# Nanobody edits against a MmcQ/YjbR family protein

The target is a MmcQ/YjbR family DNA-binding protein from Bacteroidota.

Target sequence: MTVDDIRSIALKCPHATEDVKWGNDLCFCIAEKMFCVTTLEGEAKTSLKVPDDKFEELCQRPGFIPAPYMARNKWVLIDNSAKLSGKELEGLIKKSYELVKAKLPKKLQEKLK

Starting nanobody: DVQLVESGGGLVQPGGSLRLSCAASGFTDNIAIMSWFRQAPGKEREFIGAIIWEGDYTYYADSEKGRFTISRDNSKNTLYLQMNSLRPEDTAVYYCAADEQLGNPTGSSYDYWGQGTLVTVSS

The two are predicted to dock like this:
């Protein structure tokens, strides 16, 4: 997976924005809250939020680890050793978007359809 | 909900030091980030720095590096701001902010804010 692959998927999420934050990470946000973060250098390492009940299962897969600094919030880091299809990658990114959006106030969620 | 209460403000002479505290209470288990901001009279609110709760990663505004240090107590839900070599232009109300989700650390979209503590630097 490449930075361009991640970017094309993340920006399809309604109202998603991108910016470089935290020094040198490409961050994809909904309402200023991050749902997907990827490194800008070398091979893409991508972090995203997963459902609480899937976190340990996903972290057992090769190339998936608890995200540094964000594991407590059930984020995983995916590197290039991970074996996943483009379809599965898309599903993970869209799910992270939904999880982050769902914690926003309901009135704001309705504006962001 | 999370409640944030700042303390430690007061009057200090130029060149002095102060340590501010921000106590978090309520449903704090999901806090991901805490930050310090300040607002001088007639100015917009200004970001000072943030700490990611897991792993104590700190991130500072470019303009405030070197004199101010952010830390926290691992055994408590308390954020600190150590301010050294204070100047009259540091006079402001200092605010603590927190969020359960990460985003732009310098922005004003944090979910929780304290009421502020006044720091006055004057002869």

All structures and binding outcomes here are computed predictions, untested by experiment.

## P105G

The CDR3 edit P105G (numbering is sequential along each chain) is predicted to diminish binding. The proline rests against target W22, whereas glycine makes no steady contact. Binder I33, Y57 and G103 also lose their hold on W22, suggesting that the rigid proline organizes the surface around this tryptophan. The starting design remains the parent, the best design so far.

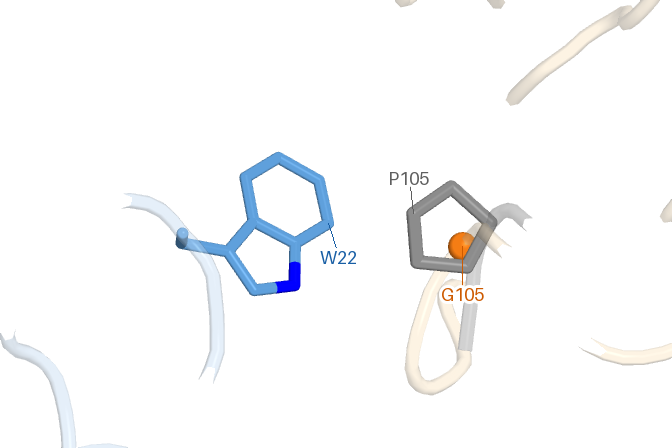
P105G is shown beside target W22, with the old side chain gray, the new residue orange and the target blue. These views use one predicted model apiece and draw its polar contacts as dashes; the text follows the consensus of the predictions, so the two can differ.

## S109Q

S109Q in CDR3 leaves the modelled interaction about the same and is not kept. Either residue touches target E32 and hydrogen bonds through its backbone to target K33, so the longer side chain appears to add little.

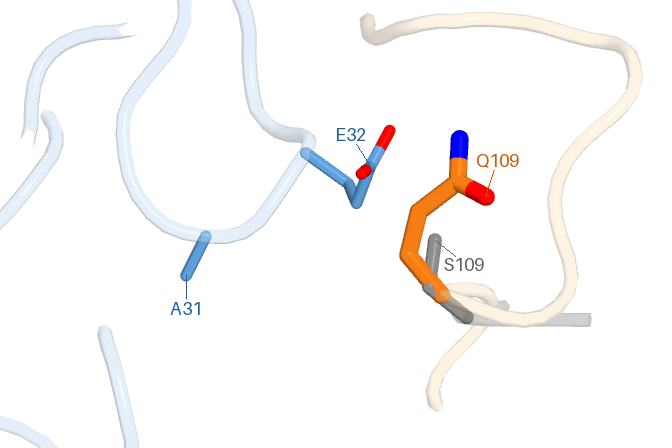
S109Q is shown with target A31 and E32.

## I52V

The predicted effect of I52V in CDR2 is neutral. Valine is a carbon shorter than isoleucine but still reaches target W22. The parent keeps I52.

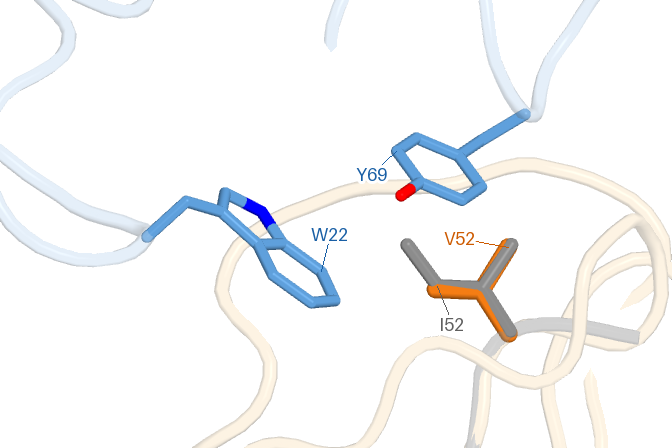
I52V appears beside target W22 and Y69.

## I52F, Y57R and N104D

With I52F and Y57R in CDR2 and N104D in CDR3, the design is expected to be a stronger binder. Where isoleucine meets only target W22, F52 also reaches Y69 and M70, an aromatic and sulfur-containing surface suited to a phenyl ring. R57 keeps the tyrosine's contact with target Y69 but gives up W22. D104 stays against target K21 and adds a salt bridge to it.

Elsewhere, the backbone of binder T28 bonds to target R72, and target M70 gains contact with binder A32 while losing binder E54. This design alone cannot apportion the credit, and all three edits pass into the new parent.

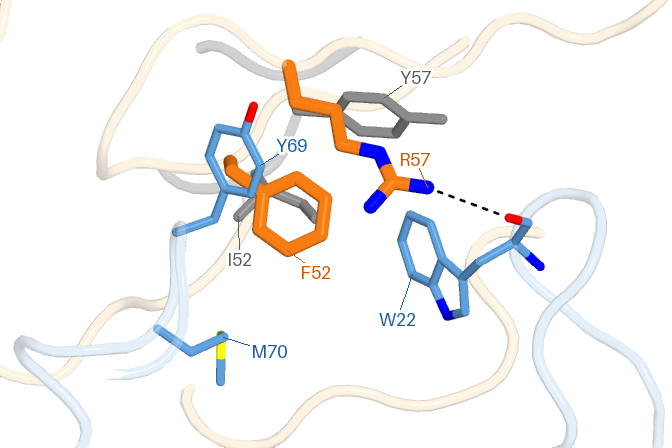
I52F and Y57R are shown with target W22, Y69 and M70.

## G103L

G103L in CDR3 is predicted to boost binding. Leucine preserves the backbone hydrogen bond to target W22 and adds a side chain that lies against target K33, plausibly along the lysine's hydrocarbon stem. Neighboring binder L102 gains contacts with target W22 and W75, so part of the benefit may come from a better-seated loop. The edit is carried forward.

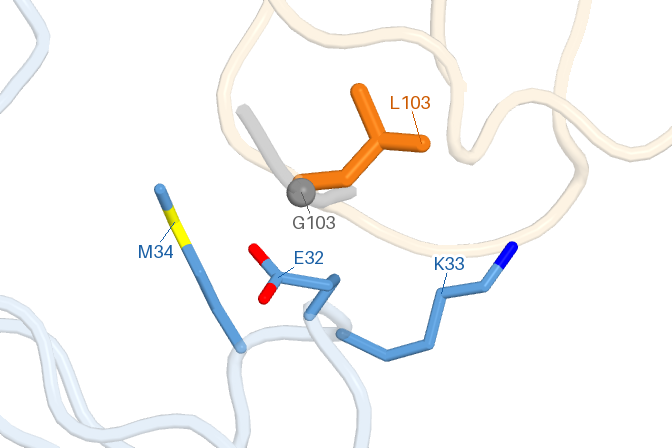
G103L is drawn with target E32, K33 and M34.

## L102H

The modelled interaction gets weaker with L102H in CDR3. Leucine sits among target W22, M34, M70 and W75. Histidine retains the backbone pairing with M34 and adds a hydrogen bond to target N73, but loses W22. The new bond apparently does not repay placing a polar ring in hydrophobic surroundings, and L102 stays.

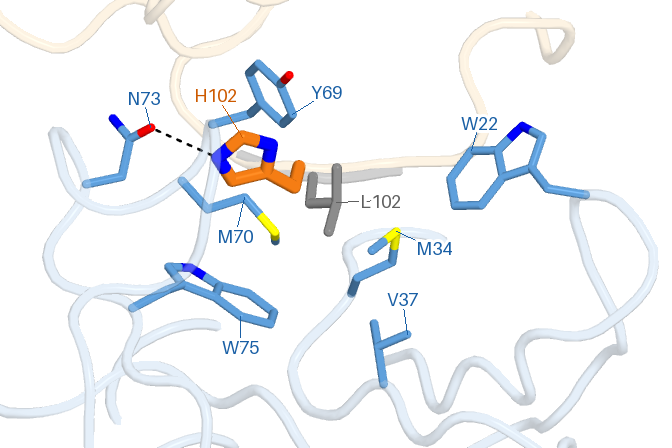
L102H is shown among target W22, M34, M70, N73 and W75.

## A32R, F52Y and R57K

Combining A32R in CDR1 with F52Y and R57K in CDR2 gives a design far inferior by the score. In the parent, these positions together cover target W22, Y69 and M70, but the variant cannot be placed reliably on the target. Crowding by arginine near M70 is one possibility, although no single edit can be blamed. None is kept.

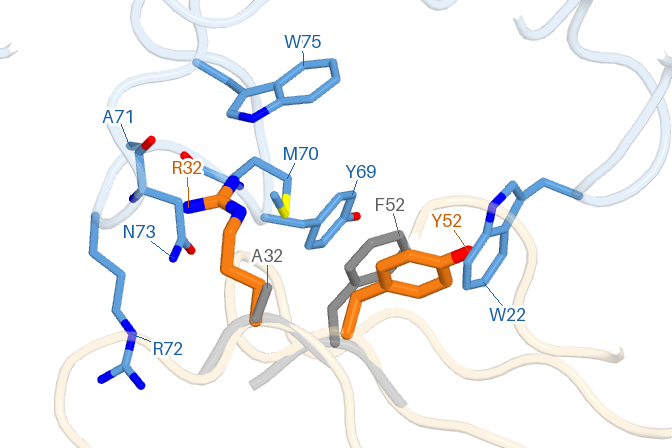
A32R and F52Y are laid onto the parent's pose near target W22, Y69 and M70.

## L102I

L102I has a negative predicted effect. Isoleucine keeps the backbone bond to target M34 and still touches M34 and M70, but misses W22 and W75. Binder A32 also loses M70. Since the two side chains are isomers, shape seems to matter here as well as hydrophobicity. The parent is unchanged.

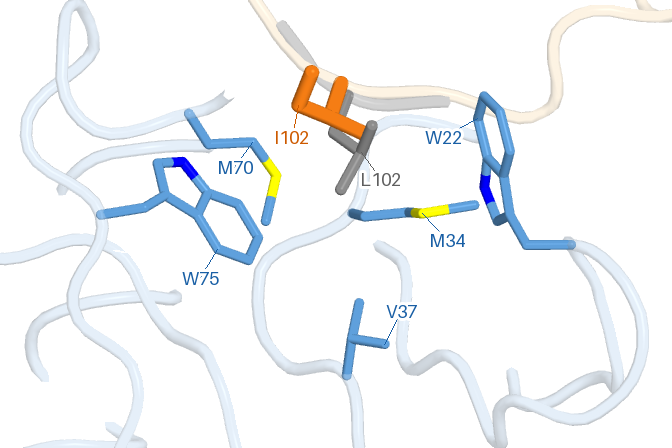
L102I appears with target W22, M34, V37, M70 and W75.

## F52S, E54R and L103G

Together, F52S, E54R and L103G are predicted to diminish binding greatly. They remove the ring facing target W22, Y69 and M70, the CDR2 glutamate bonded to the backbone of target A71 and R72, and the leucine against target K33. No dependable bound arrangement emerges, so the contribution of each loss is unknown. The edits are discarded.

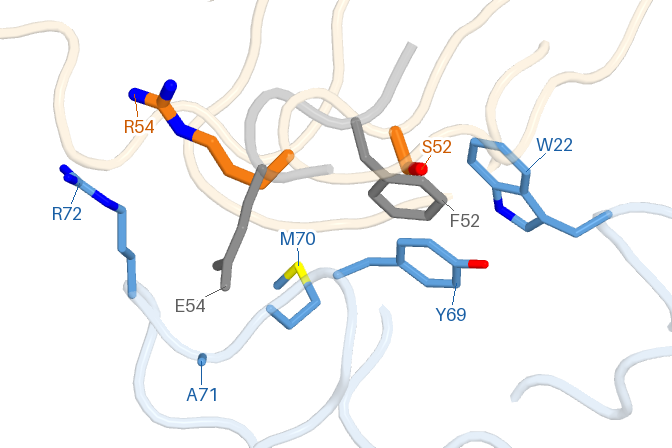
E54R and F52S are shown with target W22, Y69, M70, A71 and R72.

## F52I

Reverting F52I alone is expected to give a much weaker binder. Isoleucine touches target W22 and Y69 but falls short of M70. In CDR3, L102 loses target W22 and W75, and Q101 loses its hydrogen bond to the backbone of target V100. A new bond from binder R57 to the W22 backbone does not compensate. This isolates the value of F52, which stays, and suggests that its ring helps seat CDR3.

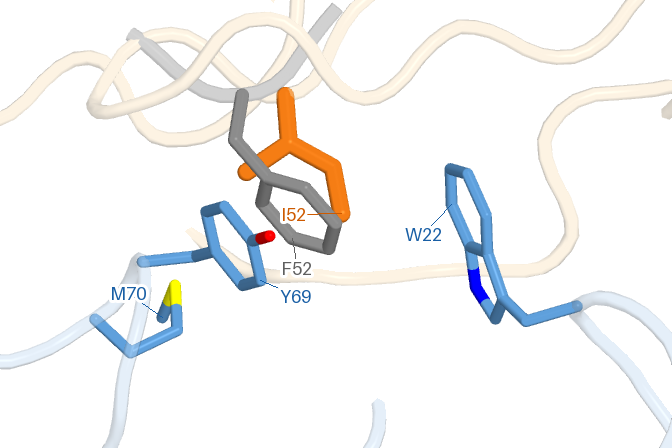
F52I is drawn beside target W22, Y69 and M70.

## F52N, E54D and L103G

The modelled interaction gets much weaker with F52N, E54D and L103G. N52 lacks the phenylalanine's contact with target M70. The shorter D54 still bonds to the backbone of target A71 but no longer to R72. G103 gives up target K33, and binder L102 loses target W75. Shortening these side chains together appears to thin the interface in several places, and the parent stands.

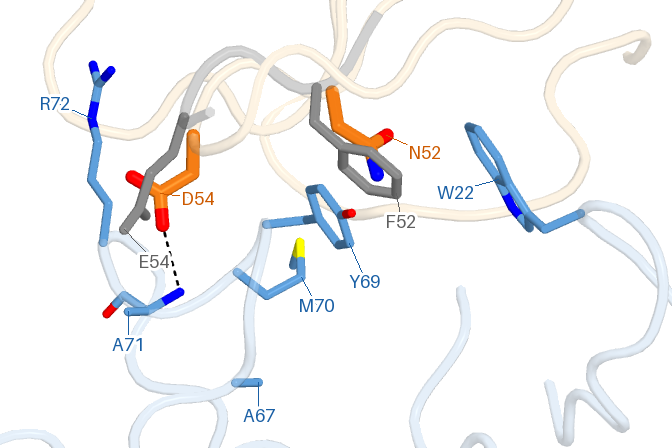
E54D and F52N appear with target W22, Y69, M70, A71 and R72.

## F52T

The predicted effect of F52T is strongly negative. The design has no trustworthy bound pose from which to read new contacts, but threonine is probably too small and polar to replace a ring spanning target W22, Y69 and M70. F52 is retained.

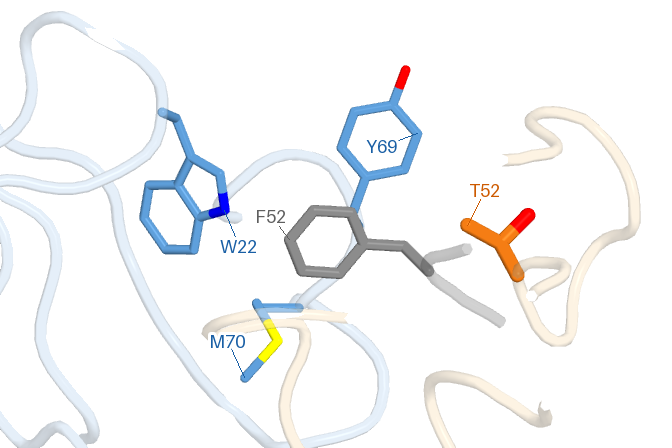
F52T is shown with target W22, Y69 and M70.

## N30S

N30S in CDR1 is about level with the parent by the score. Both residues bond to target N73 through their backbone, which may explain why the side chain matters little. The parent keeps N30.

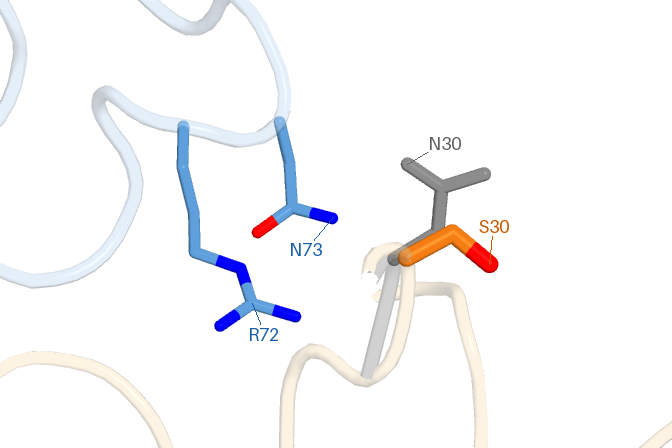
N30S is drawn next to target R72 and N73.

## L102G

L102G is predicted to diminish binding. The backbone pairing with target M34 survives, but the side-chain contacts with W22, M34, M70 and W75 vanish. CDR2 contacts change too: binder A50 and R57 engage target W22, while binder E54 loses target Y69 and its bonds to the A71 and R72 backbone. Emptying this site seems to disturb the wider interface, and the edit is dropped.

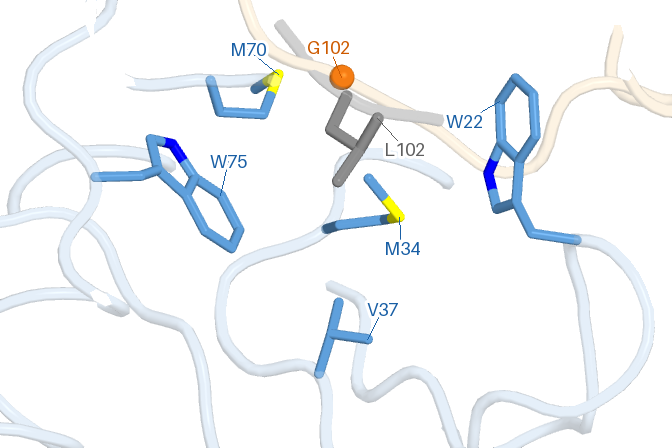
L102G is shown among target W22, M34, V37, M70 and W75.

## F52I, R57Y and D104N

Restoring the starting residues with F52I, R57Y and D104N makes the design far inferior by the score. I52 misses target M70, and N104 forfeits the salt bridge to target K21. Binder T28 and W53 lose target R72, and binder N30 loses target N73. Y57 regains target W22 and N104 pairs with the backbone of target E32, but these gains appear insufficient, even with L103 present. The parent is retained.

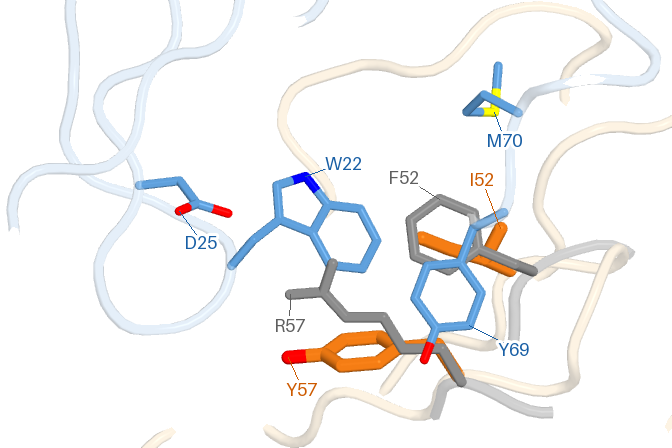
F52I and R57Y appear with target W22, D25, Y69 and M70.

## Y59F

Y59F in CDR2 has essentially no predicted effect. Tyrosine leans on target W22, whereas phenylalanine only grazes it, suggesting that neither the hydroxyl nor close contact here contributes much. Y59 stays.

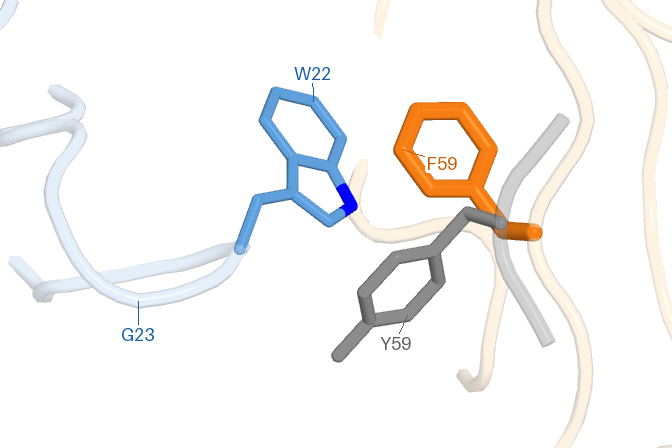
Y59F is shown beside target W22 and G23.

## Q101F

With Q101F in CDR3, the design is expected to be a weaker binder. Phenylalanine touches target K33, V100 and K103 as glutamine does, but cannot supply the side-chain hydrogen bond to the V100 backbone. Binder L103 also loses K33. A polar tip seems more useful here than aromatic bulk, and the parent keeps Q101.

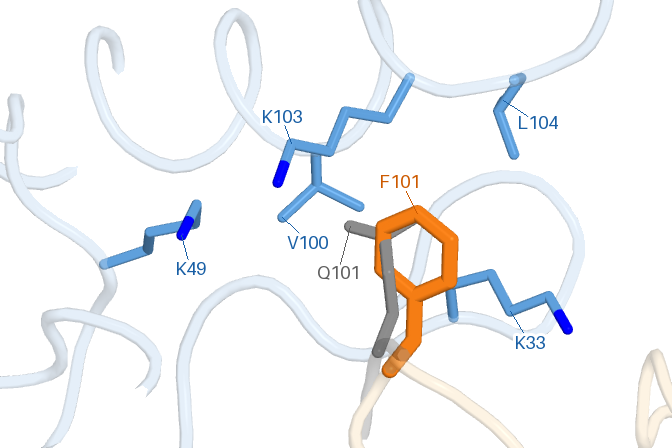
Q101F is drawn with target K33, K49, V100, K103 and L104.

## A32S

The modelled interaction gets stronger with A32S in CDR1. Serine touches target M70 just as alanine does, while binder Q101 loses target K103 and binder L102 loses target W22. These contacts do not explain the gain. The design becomes the parent.

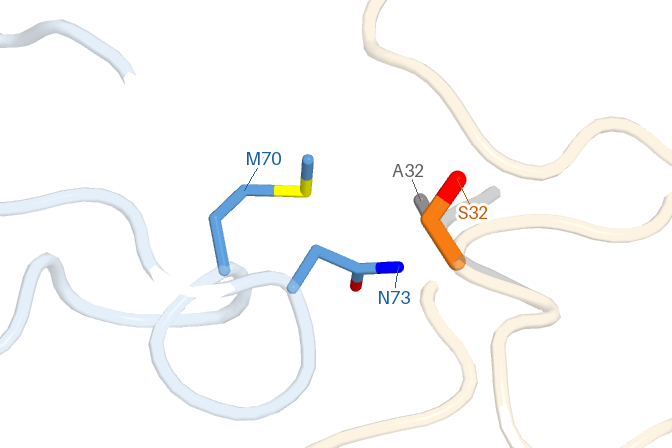
A32S appears beside target M70 and N73.

## S32A, Q101W and L103G

S32A, Q101W and L103G together are predicted to diminish binding sharply. The parent's residues contact target M70, K33 and V100, whereas the variant's placement is too uncertain to assign contacts. The design undoes two favorable edits and replaces the hydrogen-bonding glutamine with a bulky ring, any of which could contribute. It is not kept.

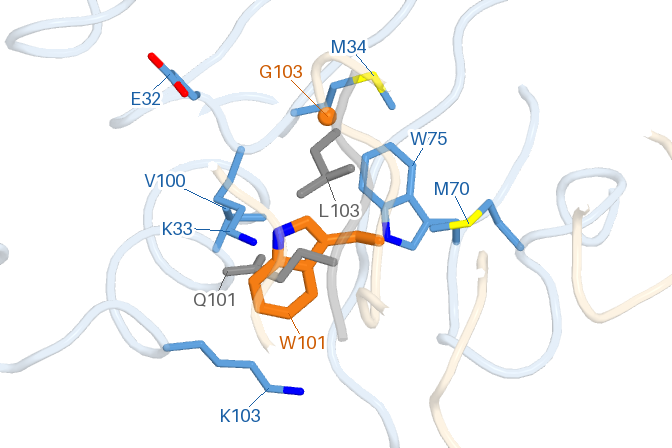
Q101W and L103G are shown with target residues including K33, M34, V100 and K103.

## A32S, I52F, Y57R, G103L and N104D combined

The best design overall carries these five edits. It is far superior to the starting nanobody by the score, and its interface is predicted with confidence.

Final sequence: DVQLVESGGGLVQPGGSLRLSCAASGFTDNISIMSWFRQAPGKEREFIGAIFWEGDRTYYADSEKGRFTISRDNSKNTLYLQMNSLRPEDTAVYYCAADEQLLDPTGSSYDYWGQGTLVTVSS

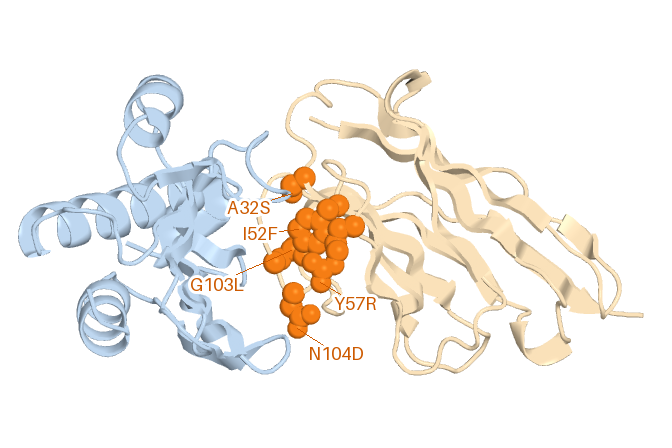
The whole complex is shown with the target pale blue, the binder pale orange and the side chains that differ from the start as orange spheres.

## What the predictions favor

The predictions favor well-fitted hydrophobic side chains against the target surface formed by W22, M34, Y69, M70 and W75. Binder position 52 does best with phenylalanine, which covers Y69 and M70 in the final design. Position 102 prefers leucine, against M34, M70 and W75. Proline at 105, on W22, and leucine at 103, along target K33, each outperform glycine.

Polar contacts surround this core. Binder Q101 bonds to the backbone of target V100, and binder E54 to that of A71 and R72. Acidic binder residues meet target lysines, D104 at K21 and both D99 and D111 at K33, although no design isolates the value of these acids, of E54 or of R57. Serine is preferred to alanine at binder position 32 for reasons that remain unclear. Positions 30 and 109, which bond through their backbones, tolerate the edits tried, as does position 59.

The changes to avoid, by these predictions, are a smaller side chain in place of F52, a polar, beta-branched or absent side chain at 102, glycine at 103 or 105, and an aromatic ring in place of Q101.